Researcher: The target is an archaeal HypC/HybG/HupF family chaperone, a helper in hydrogenase formation. Its sequence is: MCLAIPGKIVEIEGEKAVVDYGSEKREARLLNPEIKKGDYVVVQNKLILQAVPEKEAMESIKLWREALANED

The starting nanobody is: QVQLQESGGGLVQAGGSLRLSCAASGRTSSLNAMGWFRQAPGKEREFVAAVDLILLSTYYADSVKGRFTISRDNAKNTVFLQMNSLKPEDTAVYYCAGESGGNVLDDPSYASYWGKGTQVTVSS

Backbone model:
């Protein structure tokens, strides 16, 4: 099952946003004006699709970090 | 509520090092980020460094990048600011800050909590 890991928007300039995933930051296109700096989002093909509620994003990020630590 | 307590400030010669600590207590699980700001006399409080407590990413003001390192003690809700290669222009009161409002702790207006500050003085 492919689960998109949410990232946090740390910068917005026009239709471009920088999304922080912890270990790296990636640029993505932001077309939804309701999404703002600080929001957690899901990105596909460099397009921001939707915001994820903070609590759900935090749980996903914690699970992902635990999975990576076990694979080391 | 969250309380923040800084320590480690002092007087140091240019080129020297200092390590600041900030201990968080209270409802620390509500914090999304912790970081450091500084204020020199006659100037506005400015961003220095922060760590995102969820993503574990770090970020720095350009003026300190490469010289300052922020780190965290997982066991004690404590963040540290290691300051190397200090310059006289680093002289300021350094404030610990915490953020719990779902934004990015890169501007003083986004801080939810502040410490009382610790003086750092760098002599030439």
């Amino acid at each position: 099952m492919c689960l998109a890991i949410p990232g946090k928007i740390v910068e917005i300039e026009g239709e471009k946003a920088v999304v922080d995933y912890g270990s790296e930051k990636r640029e993505a296109r932001l077309l939804n004006p309701e999404i703002k700096k600080g929001d957690y989002v899901v990105v596909q093909n460099k397009l921001i699709l939707q915001a994820v509620p903070e609590k759900e994003a935090m749980e996903s990020i914690k699970l992902w970090r635990e999975a990576l630590a076990n694979e080391d | 509520q969250v309380q923040l307590q800084e320590s480690g400030g002092g007087l140091v010669q240019a080129g020297g090092s200092l390590r600041l600590s900030c201990a968080a207590s209270g409802r620390t699980s509500s914090l999304n980020a912790m970081g450091w700001f500084r204020q020199a006399p006659g100037k506005e409080r400015e961003f220095v460094a922060a760590v995102d407590l969820i993503l574990l990413s770090t970020y720095y003001a350009d003026s300190v990048k490469g010289r300052f390192t922020i780190s965290r003690d997982n066991a004690k809700n404590t963040v540290f600011l290691q300051m190397n290669s200090l310059k006289p222009e680093d002289t300021a009161v350094y404030y610990c800050a915490g953020e719990s409002g779902g934004n990015v702790l890169d501007d003083p207006s986004y801080a939810s909590y502040w410490g009382k500050g610790t003086q750092v003085t760098v002599s030439s």

What is the site like?

Modeller: It spans target strands carrying K8, V10 and D20, loops carrying Y21, G22 and K37, and helical residues E54, M58, I61 and R65. Charged groups thus lie among hydrophobic patches, and the nanobody reaches them mainly through CDR2 and CDR3. Numbering is sequential along each chain, with no antibody scheme. All structures and outcomes here are computed, and none is measured.

Researcher: Take the change V104Y in the nanobody's CDR3, where valine rests against the target's V10 and K37.

Modeller: This candidate ranks far worse than the start. It has no reliable pose, so contacts cannot explain why tyrosine suits this design so poorly.

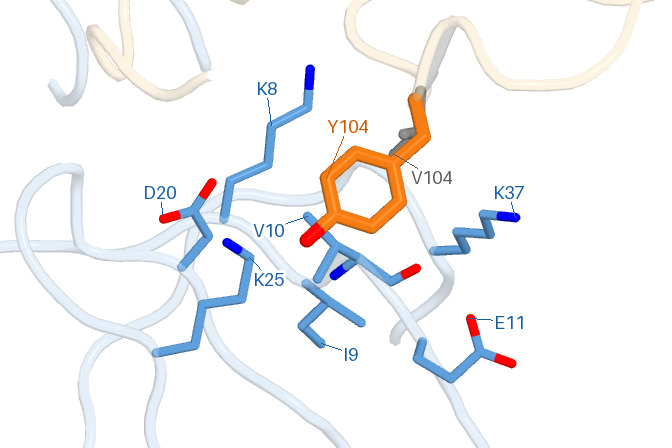
V104Y laid onto the earlier pose near target K8, V10 and K37, with the old side chain gray, the new one orange and target residues blue. Each close-up shows one of several predicted models, with close polar atoms joined by dashes; some don't hold up in repeat predictions, and the text doesn't count them.

Researcher: What about L55W in CDR2? The leucine nestles among the target's K8, D20, Y21 and I61.

Modeller: It is expected to be a much weaker binder, and its placement is uncertain. The bulky indole may not fit the space leucine fills.

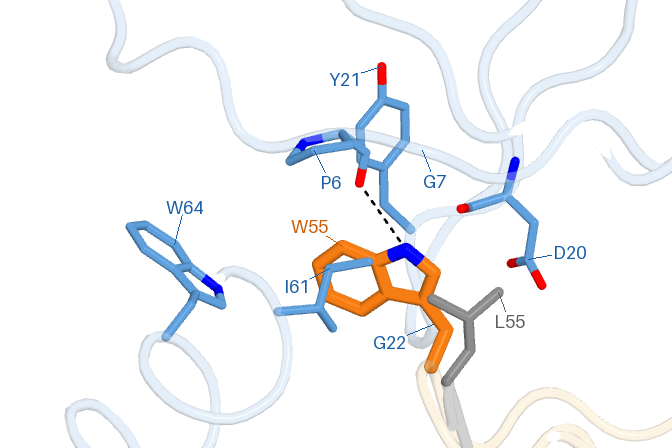
L55W with target D20, Y21, I61 and W64.

Researcher: And L55M, among those same neighbours?

Modeller: Predicted binding is about level, so the start remains the running best. Methionine keeps leucine's contacts, reaches target Y40 and hydrogen-bonds through its backbone to R65, while the nanobody's I54 also meets Y40. A flexible, unbranched chain seems to be accommodated, although the added contacts bring no clear gain.

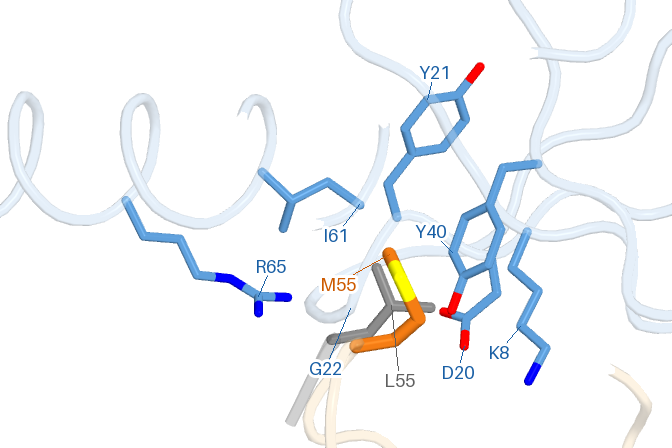
L55M with target K8, D20, Y21, Y40, I61 and R65.

Researcher: In CDR3, N103 makes a backbone hydrogen bond to target K8. What does N103R do?

Modeller: It ranks about the same and is not kept. The K8 bond survives, plausibly because it involves the main chain, and arginine adds a hydrogen bond to the backbone of target K37.

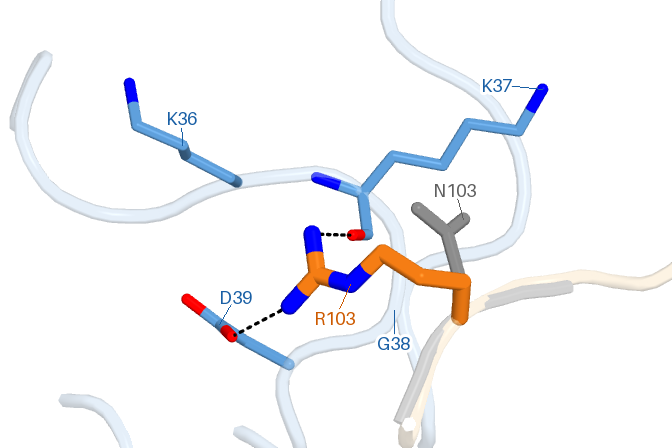
N103R with target K36, K37, G38 and D39.

Researcher: Consider I54D, L55F and V104K together. I54 lies against target M58 and I61 and bonds through its backbone to R65, L55 sits by Y21 and I61, and V104 covers V10 and K37.

Modeller: The trio is predicted to destabilize the complex greatly, leaving no dependable pose. Aspartate beside hydrophobic residues, a rigid ring at 55 and lysine next to target K37 are all possible causes.

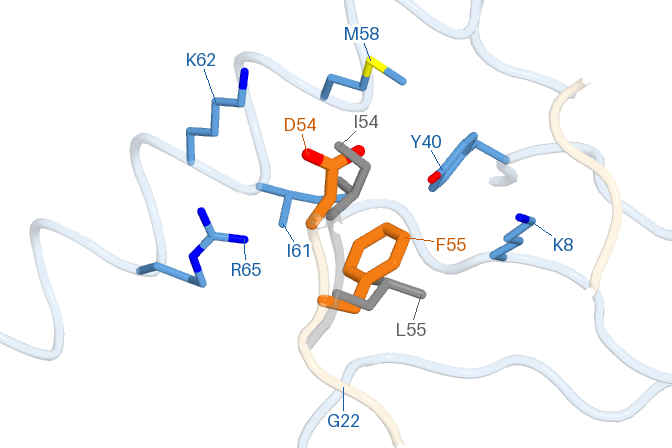
L55F and I54D laid onto the earlier pose near target Y40, M58, I61 and R65.

Researcher: How does S109K fare? That CDR3 serine has no lasting contact with the target.

Modeller: It is expected to make little difference and is set aside. Lysine finds no steady partner either, which probably explains the indifference.

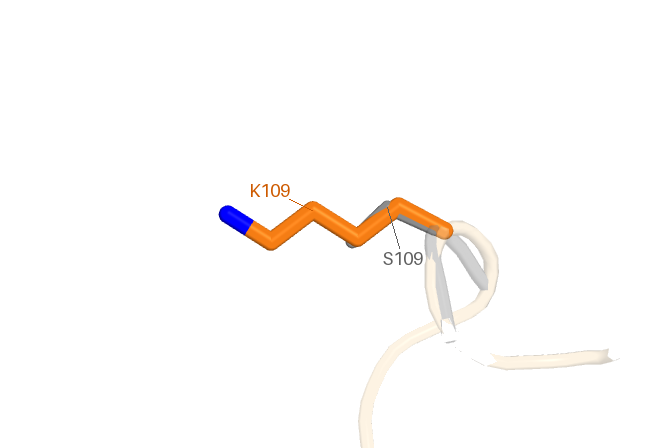
S109K, with no target residue close enough to draw.

Researcher: Now L55V, S57N and V104D. L55 and V104 make the packing contacts described, while S57 in CDR2 hydrogen-bonds to target D20 and lies against G22.

Modeller: This candidate ranks far worse and cannot be placed with confidence. Valine may underfill leucine's space, asparagine may crowd G22, and aspartate is a poor partner for V10, but their effects cannot be separated.

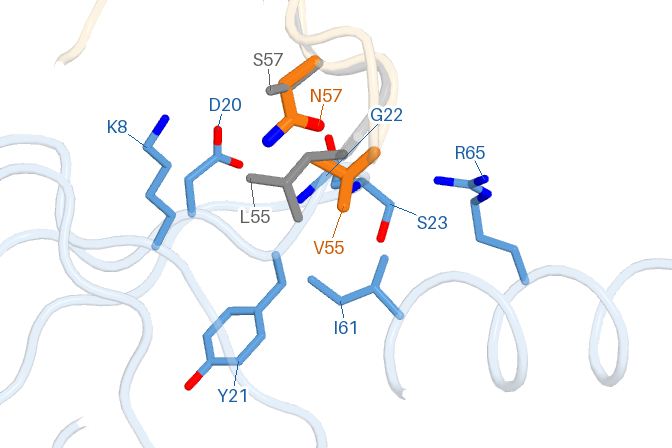
L55V and S57N laid onto the earlier pose near target D20, Y21, G22 and I61.

Researcher: What about S57G alone, at that contact with D20 and G22?

Modeller: It is predicted to diminish binding sharply, with no trustworthy pose. Glycine lacks a hydroxyl to offer target D20 and makes the loop more flexible, and either could matter.

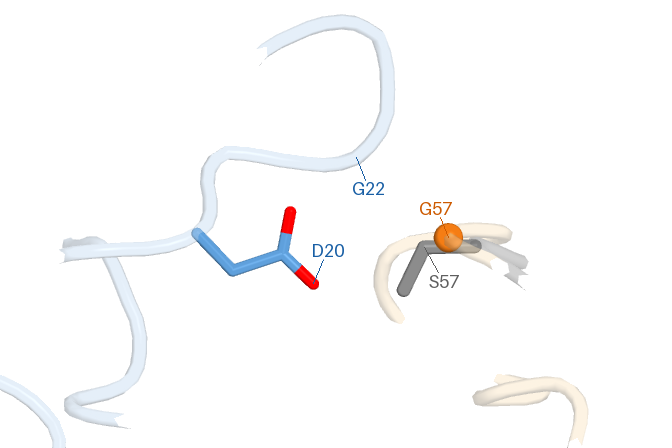
S57G with target D20 and G22.

Researcher: Suppose L55M, Y59L and N103R come together. L55 packs around target Y21 and I61, Y59 in CDR2 has no steady partner, and N103 bonds to K8.

Modeller: The combination is expected to be a stronger binder and becomes the running best. M55 keeps the packing and adds its backbone bond to R65, R103 keeps the K8 bond, and L59 grazes target K25. The nanobody's T58 gains a backbone hydrogen bond to K25, though its D52 now lies near the like-charged target D20. L55M and N103R were each neutral alone, so the gain could come from Y59L or from the changes cooperating.

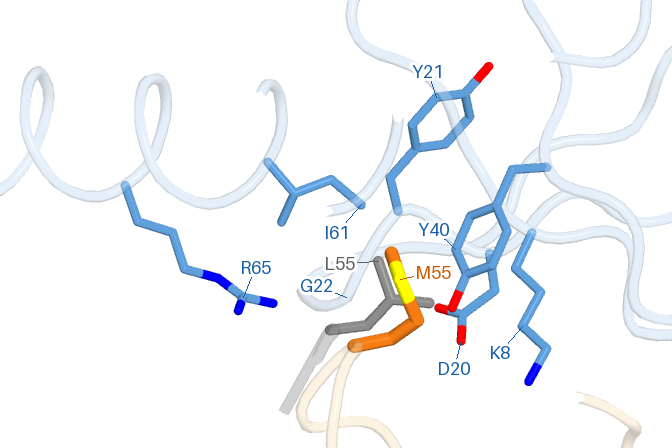
L55M with target K8, D20, Y21, I61 and R65.

Researcher: In this design, N32 of CDR1 only brushes target E54. What happens with N32K?

Modeller: That change is predicted to stabilize the complex and is carried forward. Lysine lies along E54 and forms a salt bridge with it. Its length and positive charge probably turn a marginal contact into a useful one.

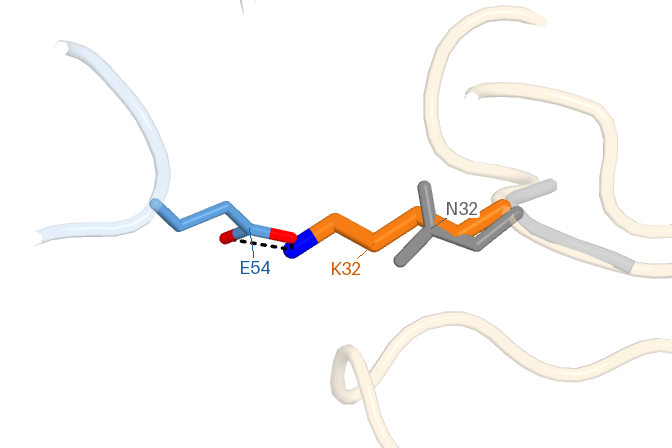
N32K with target E54.

Researcher: How does V104Y do in this background, with valine still against target V10 and K37?

Modeller: It is expected to hurt, so valine stays. Tyrosine spreads over target K8, I9, V10, D20 and K37 and hydrogen-bonds to D20, and the nanobody's I54 touches Y40. However, R103 loses its backbone bond to K8, so fitting the ring may cost more than its contacts return.

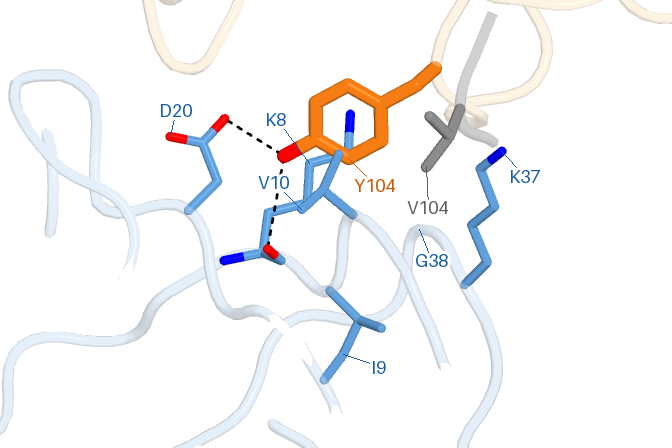
V104Y with target K8, I9, V10, D20 and K37.

Researcher: Take S57R, T58I and L59Y, all in CDR2. S57 meets target D20 and G22, T58 has its backbone bond to K25, and L59 skims K25.

Modeller: They rank far worse than the running best, and no convincing pose emerges. Arginine could pair with D20 in principle, but may be too large beside G22. The other two changes could also be responsible.

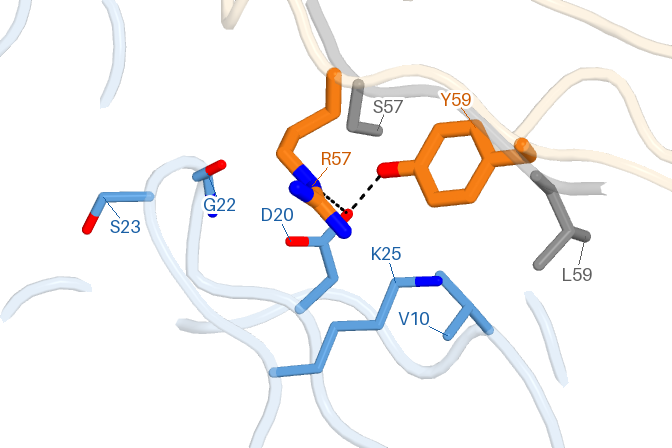
S57R and L59Y with target V10, D20, G22 and K25.

Researcher: What of V104Y with Y110D and S112N? Valine touches target V10 and K37, and the other two CDR3 residues make no persistent target contact.

Modeller: Together they are predicted to boost binding, and all three enter the running best. Y104 packs as before and bonds to D20, but now also hydrogen-bonds to the backbone of target K8. The nanobody's G102 gains a backbone bond to K8 as R103 loses its own, and D52 is no longer close to D20. D110 and N112 stay off the target. Since tyrosine alone ranked worse, one or both may help CDR3 adopt a shape that seats the ring.

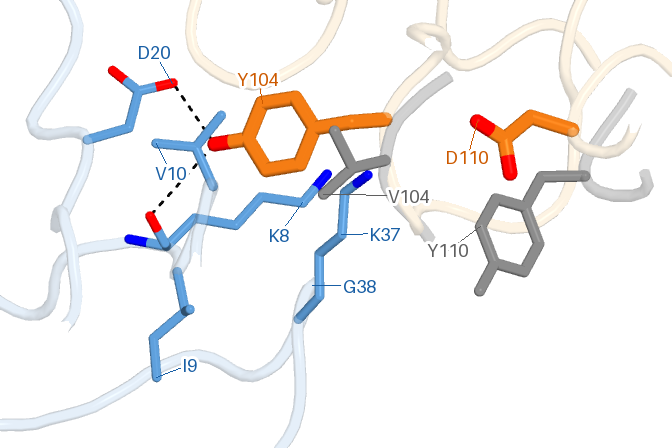
V104Y and Y110D with target K8, I9, V10, D20 and K37.

Researcher: Now D52L, L56V and R103K. In CDR2, D52 forms a salt bridge with target K8 and L56 leans on R65. R103 at this point bonds to the K37 backbone and pairs with D39.

Modeller: This is expected to be a far weaker binder, with its position unresolved. Leucine cannot replace the salt bridge to K8, and lysine keeps arginine's charge but not its reach or hydrogen-bond geometry. No change can be singled out.

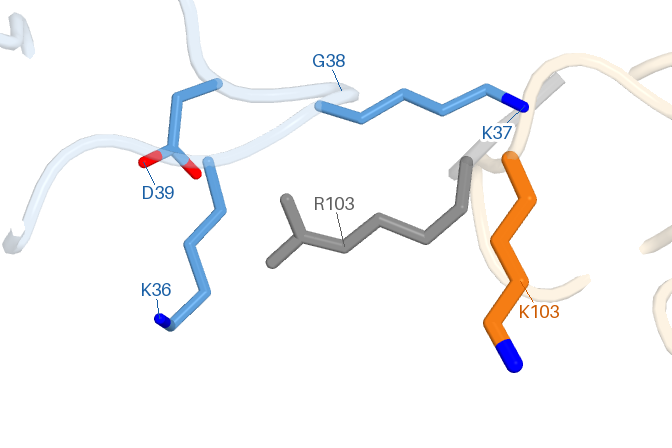
R103K laid onto the earlier pose near target K37, G38 and D39.

Researcher: And M55I? Methionine packs among target K8, D20, Y21 and I61, with a backbone bond to R65.

Modeller: It is predicted to destabilize the complex severely, and no firm pose remains. Isoleucine is hydrophobic and the same size as leucine, so shape is the likely issue. It branches right beside the backbone, unlike leucine or methionine.

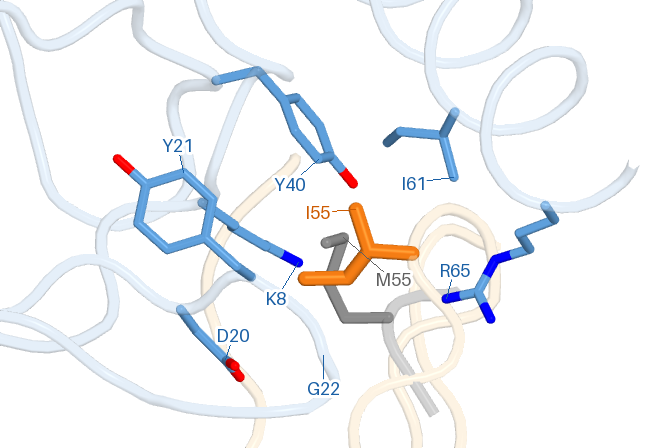
M55I with target K8, D20, Y21 and I61.

Researcher: Next door, I54 now rests on target M58 and bonds through its backbone to R65. What does I54P do?

Modeller: It is expected to help and joins the running best. Proline retains both interactions, while the nanobody's D52 is again near target D20. The contacts do not explain the gain, but proline may hold CDR2 in a shape suited to the site.

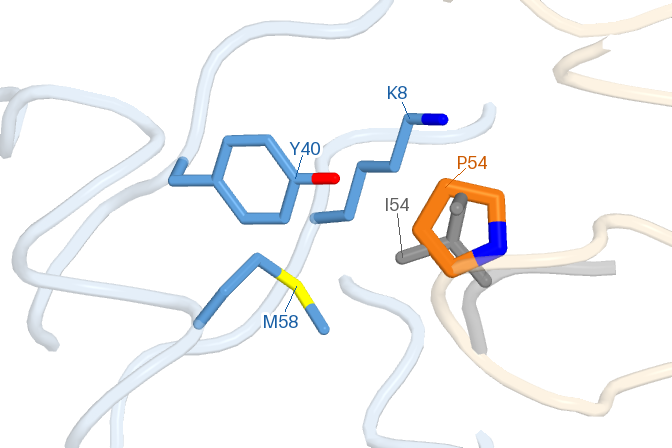
I54P with target K8, Y40 and M58.

Researcher: Consider L56F, T58I and D106I. L56 lies on target R65, T58 bonds to K25, and D106 in CDR3 makes a salt bridge with K37.

Modeller: The candidate ranks far worse and lacks a credible pose. Isoleucine at 106 cannot pair with K37, a plausible cost, although the CDR2 changes may contribute.

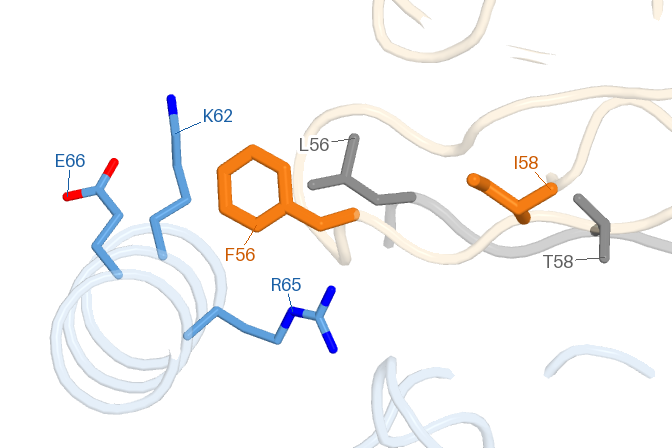
L56F and T58I with target K62, R65 and E66.

Researcher: What about L56Y, S57T and R103W? The old residues meet target R65, then D20 and G22, then K37 and D39, respectively.

Modeller: They are predicted to diminish binding greatly, with no settled placement. Tryptophan gives up the charge that pairs with D39, and threonine's extra methyl could crowd G22. Neither effect is isolated from that of the ring at 56.

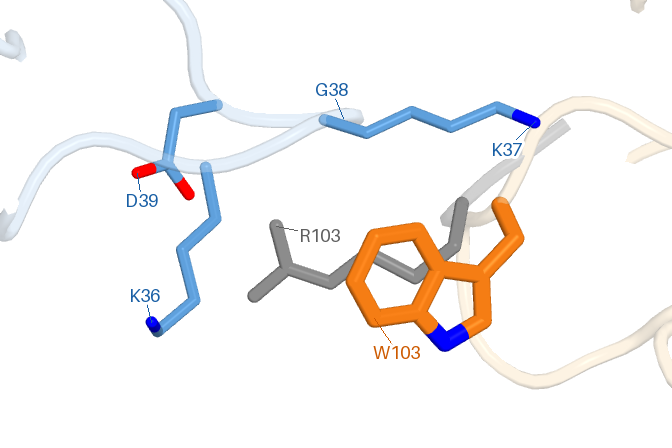
R103W laid onto the earlier pose near target K37, G38 and D39.

Researcher: And L56D alone, in place of the leucine against target R65?

Modeller: It ranks about the same, so leucine is retained. Aspartate makes no salt bridge with R65 and just grazes target G22. Leucine's packing there appears dispensable, and a nearby opposite charge does not guarantee a pair.

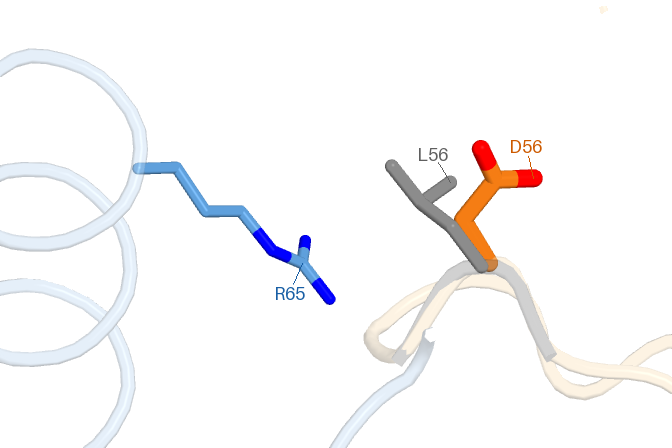
L56D with target R65.

Researcher: Which design comes out best overall?

Modeller: The one carrying N32K, I54P, L55M, Y59L, N103R, V104Y, Y110D and S112N. It ranks far better than the start and has a confidently predicted interface, in which L59 now packs against target V10. Its sequence is: QVQLQESGGGLVQAGGSLRLSCAASGRTSSLKAMGWFRQAPGKEREFVAAVDLPMLSTLYADSVKGRFTISRDNAKNTVFLQMNSLKPEDTAVYYCAGESGGRYLDDPSDANYWGKGTQVTVSS

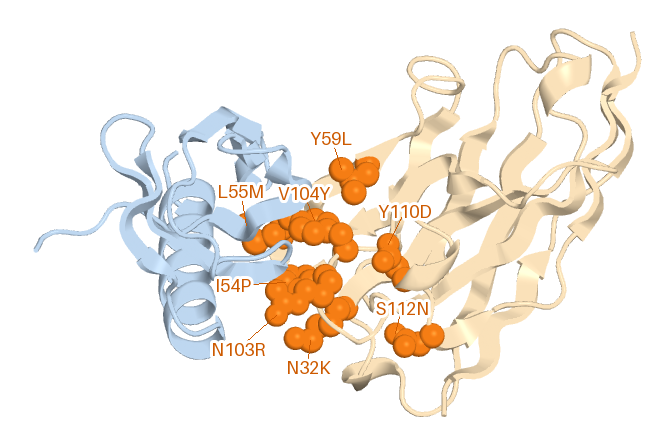
The whole final complex, with the target pale blue, the nanobody pale orange and side chains that differ from the start as orange spheres.

Researcher: What does this target want from a binder?

Modeller: The predictions favor a closely fitted CDR2. That means methionine or leucine at 55 against target Y21 and I61, serine at 57 for D20 and G22, and proline at 54 beside M58, with backbone bonds reaching R65 and K25. Position 56 accepts either leucine or aspartate.

They also favor complementary charges. The nanobody's K32 pairs with target E54, D52 with K8, R103 with D39 and D106 with K37, though only the gain from K32 is shown by a single change. At 104, tyrosine can cover the strand around V10 and bond to K8 and D20, but it is favored only in the company of D110 and N112.

The changes to avoid are tryptophan or isoleucine at 55, glycine at 57, and tyrosine at 104 on its own. Removing the salt-bridging residues also looks risky, although that evidence comes only from combined changes.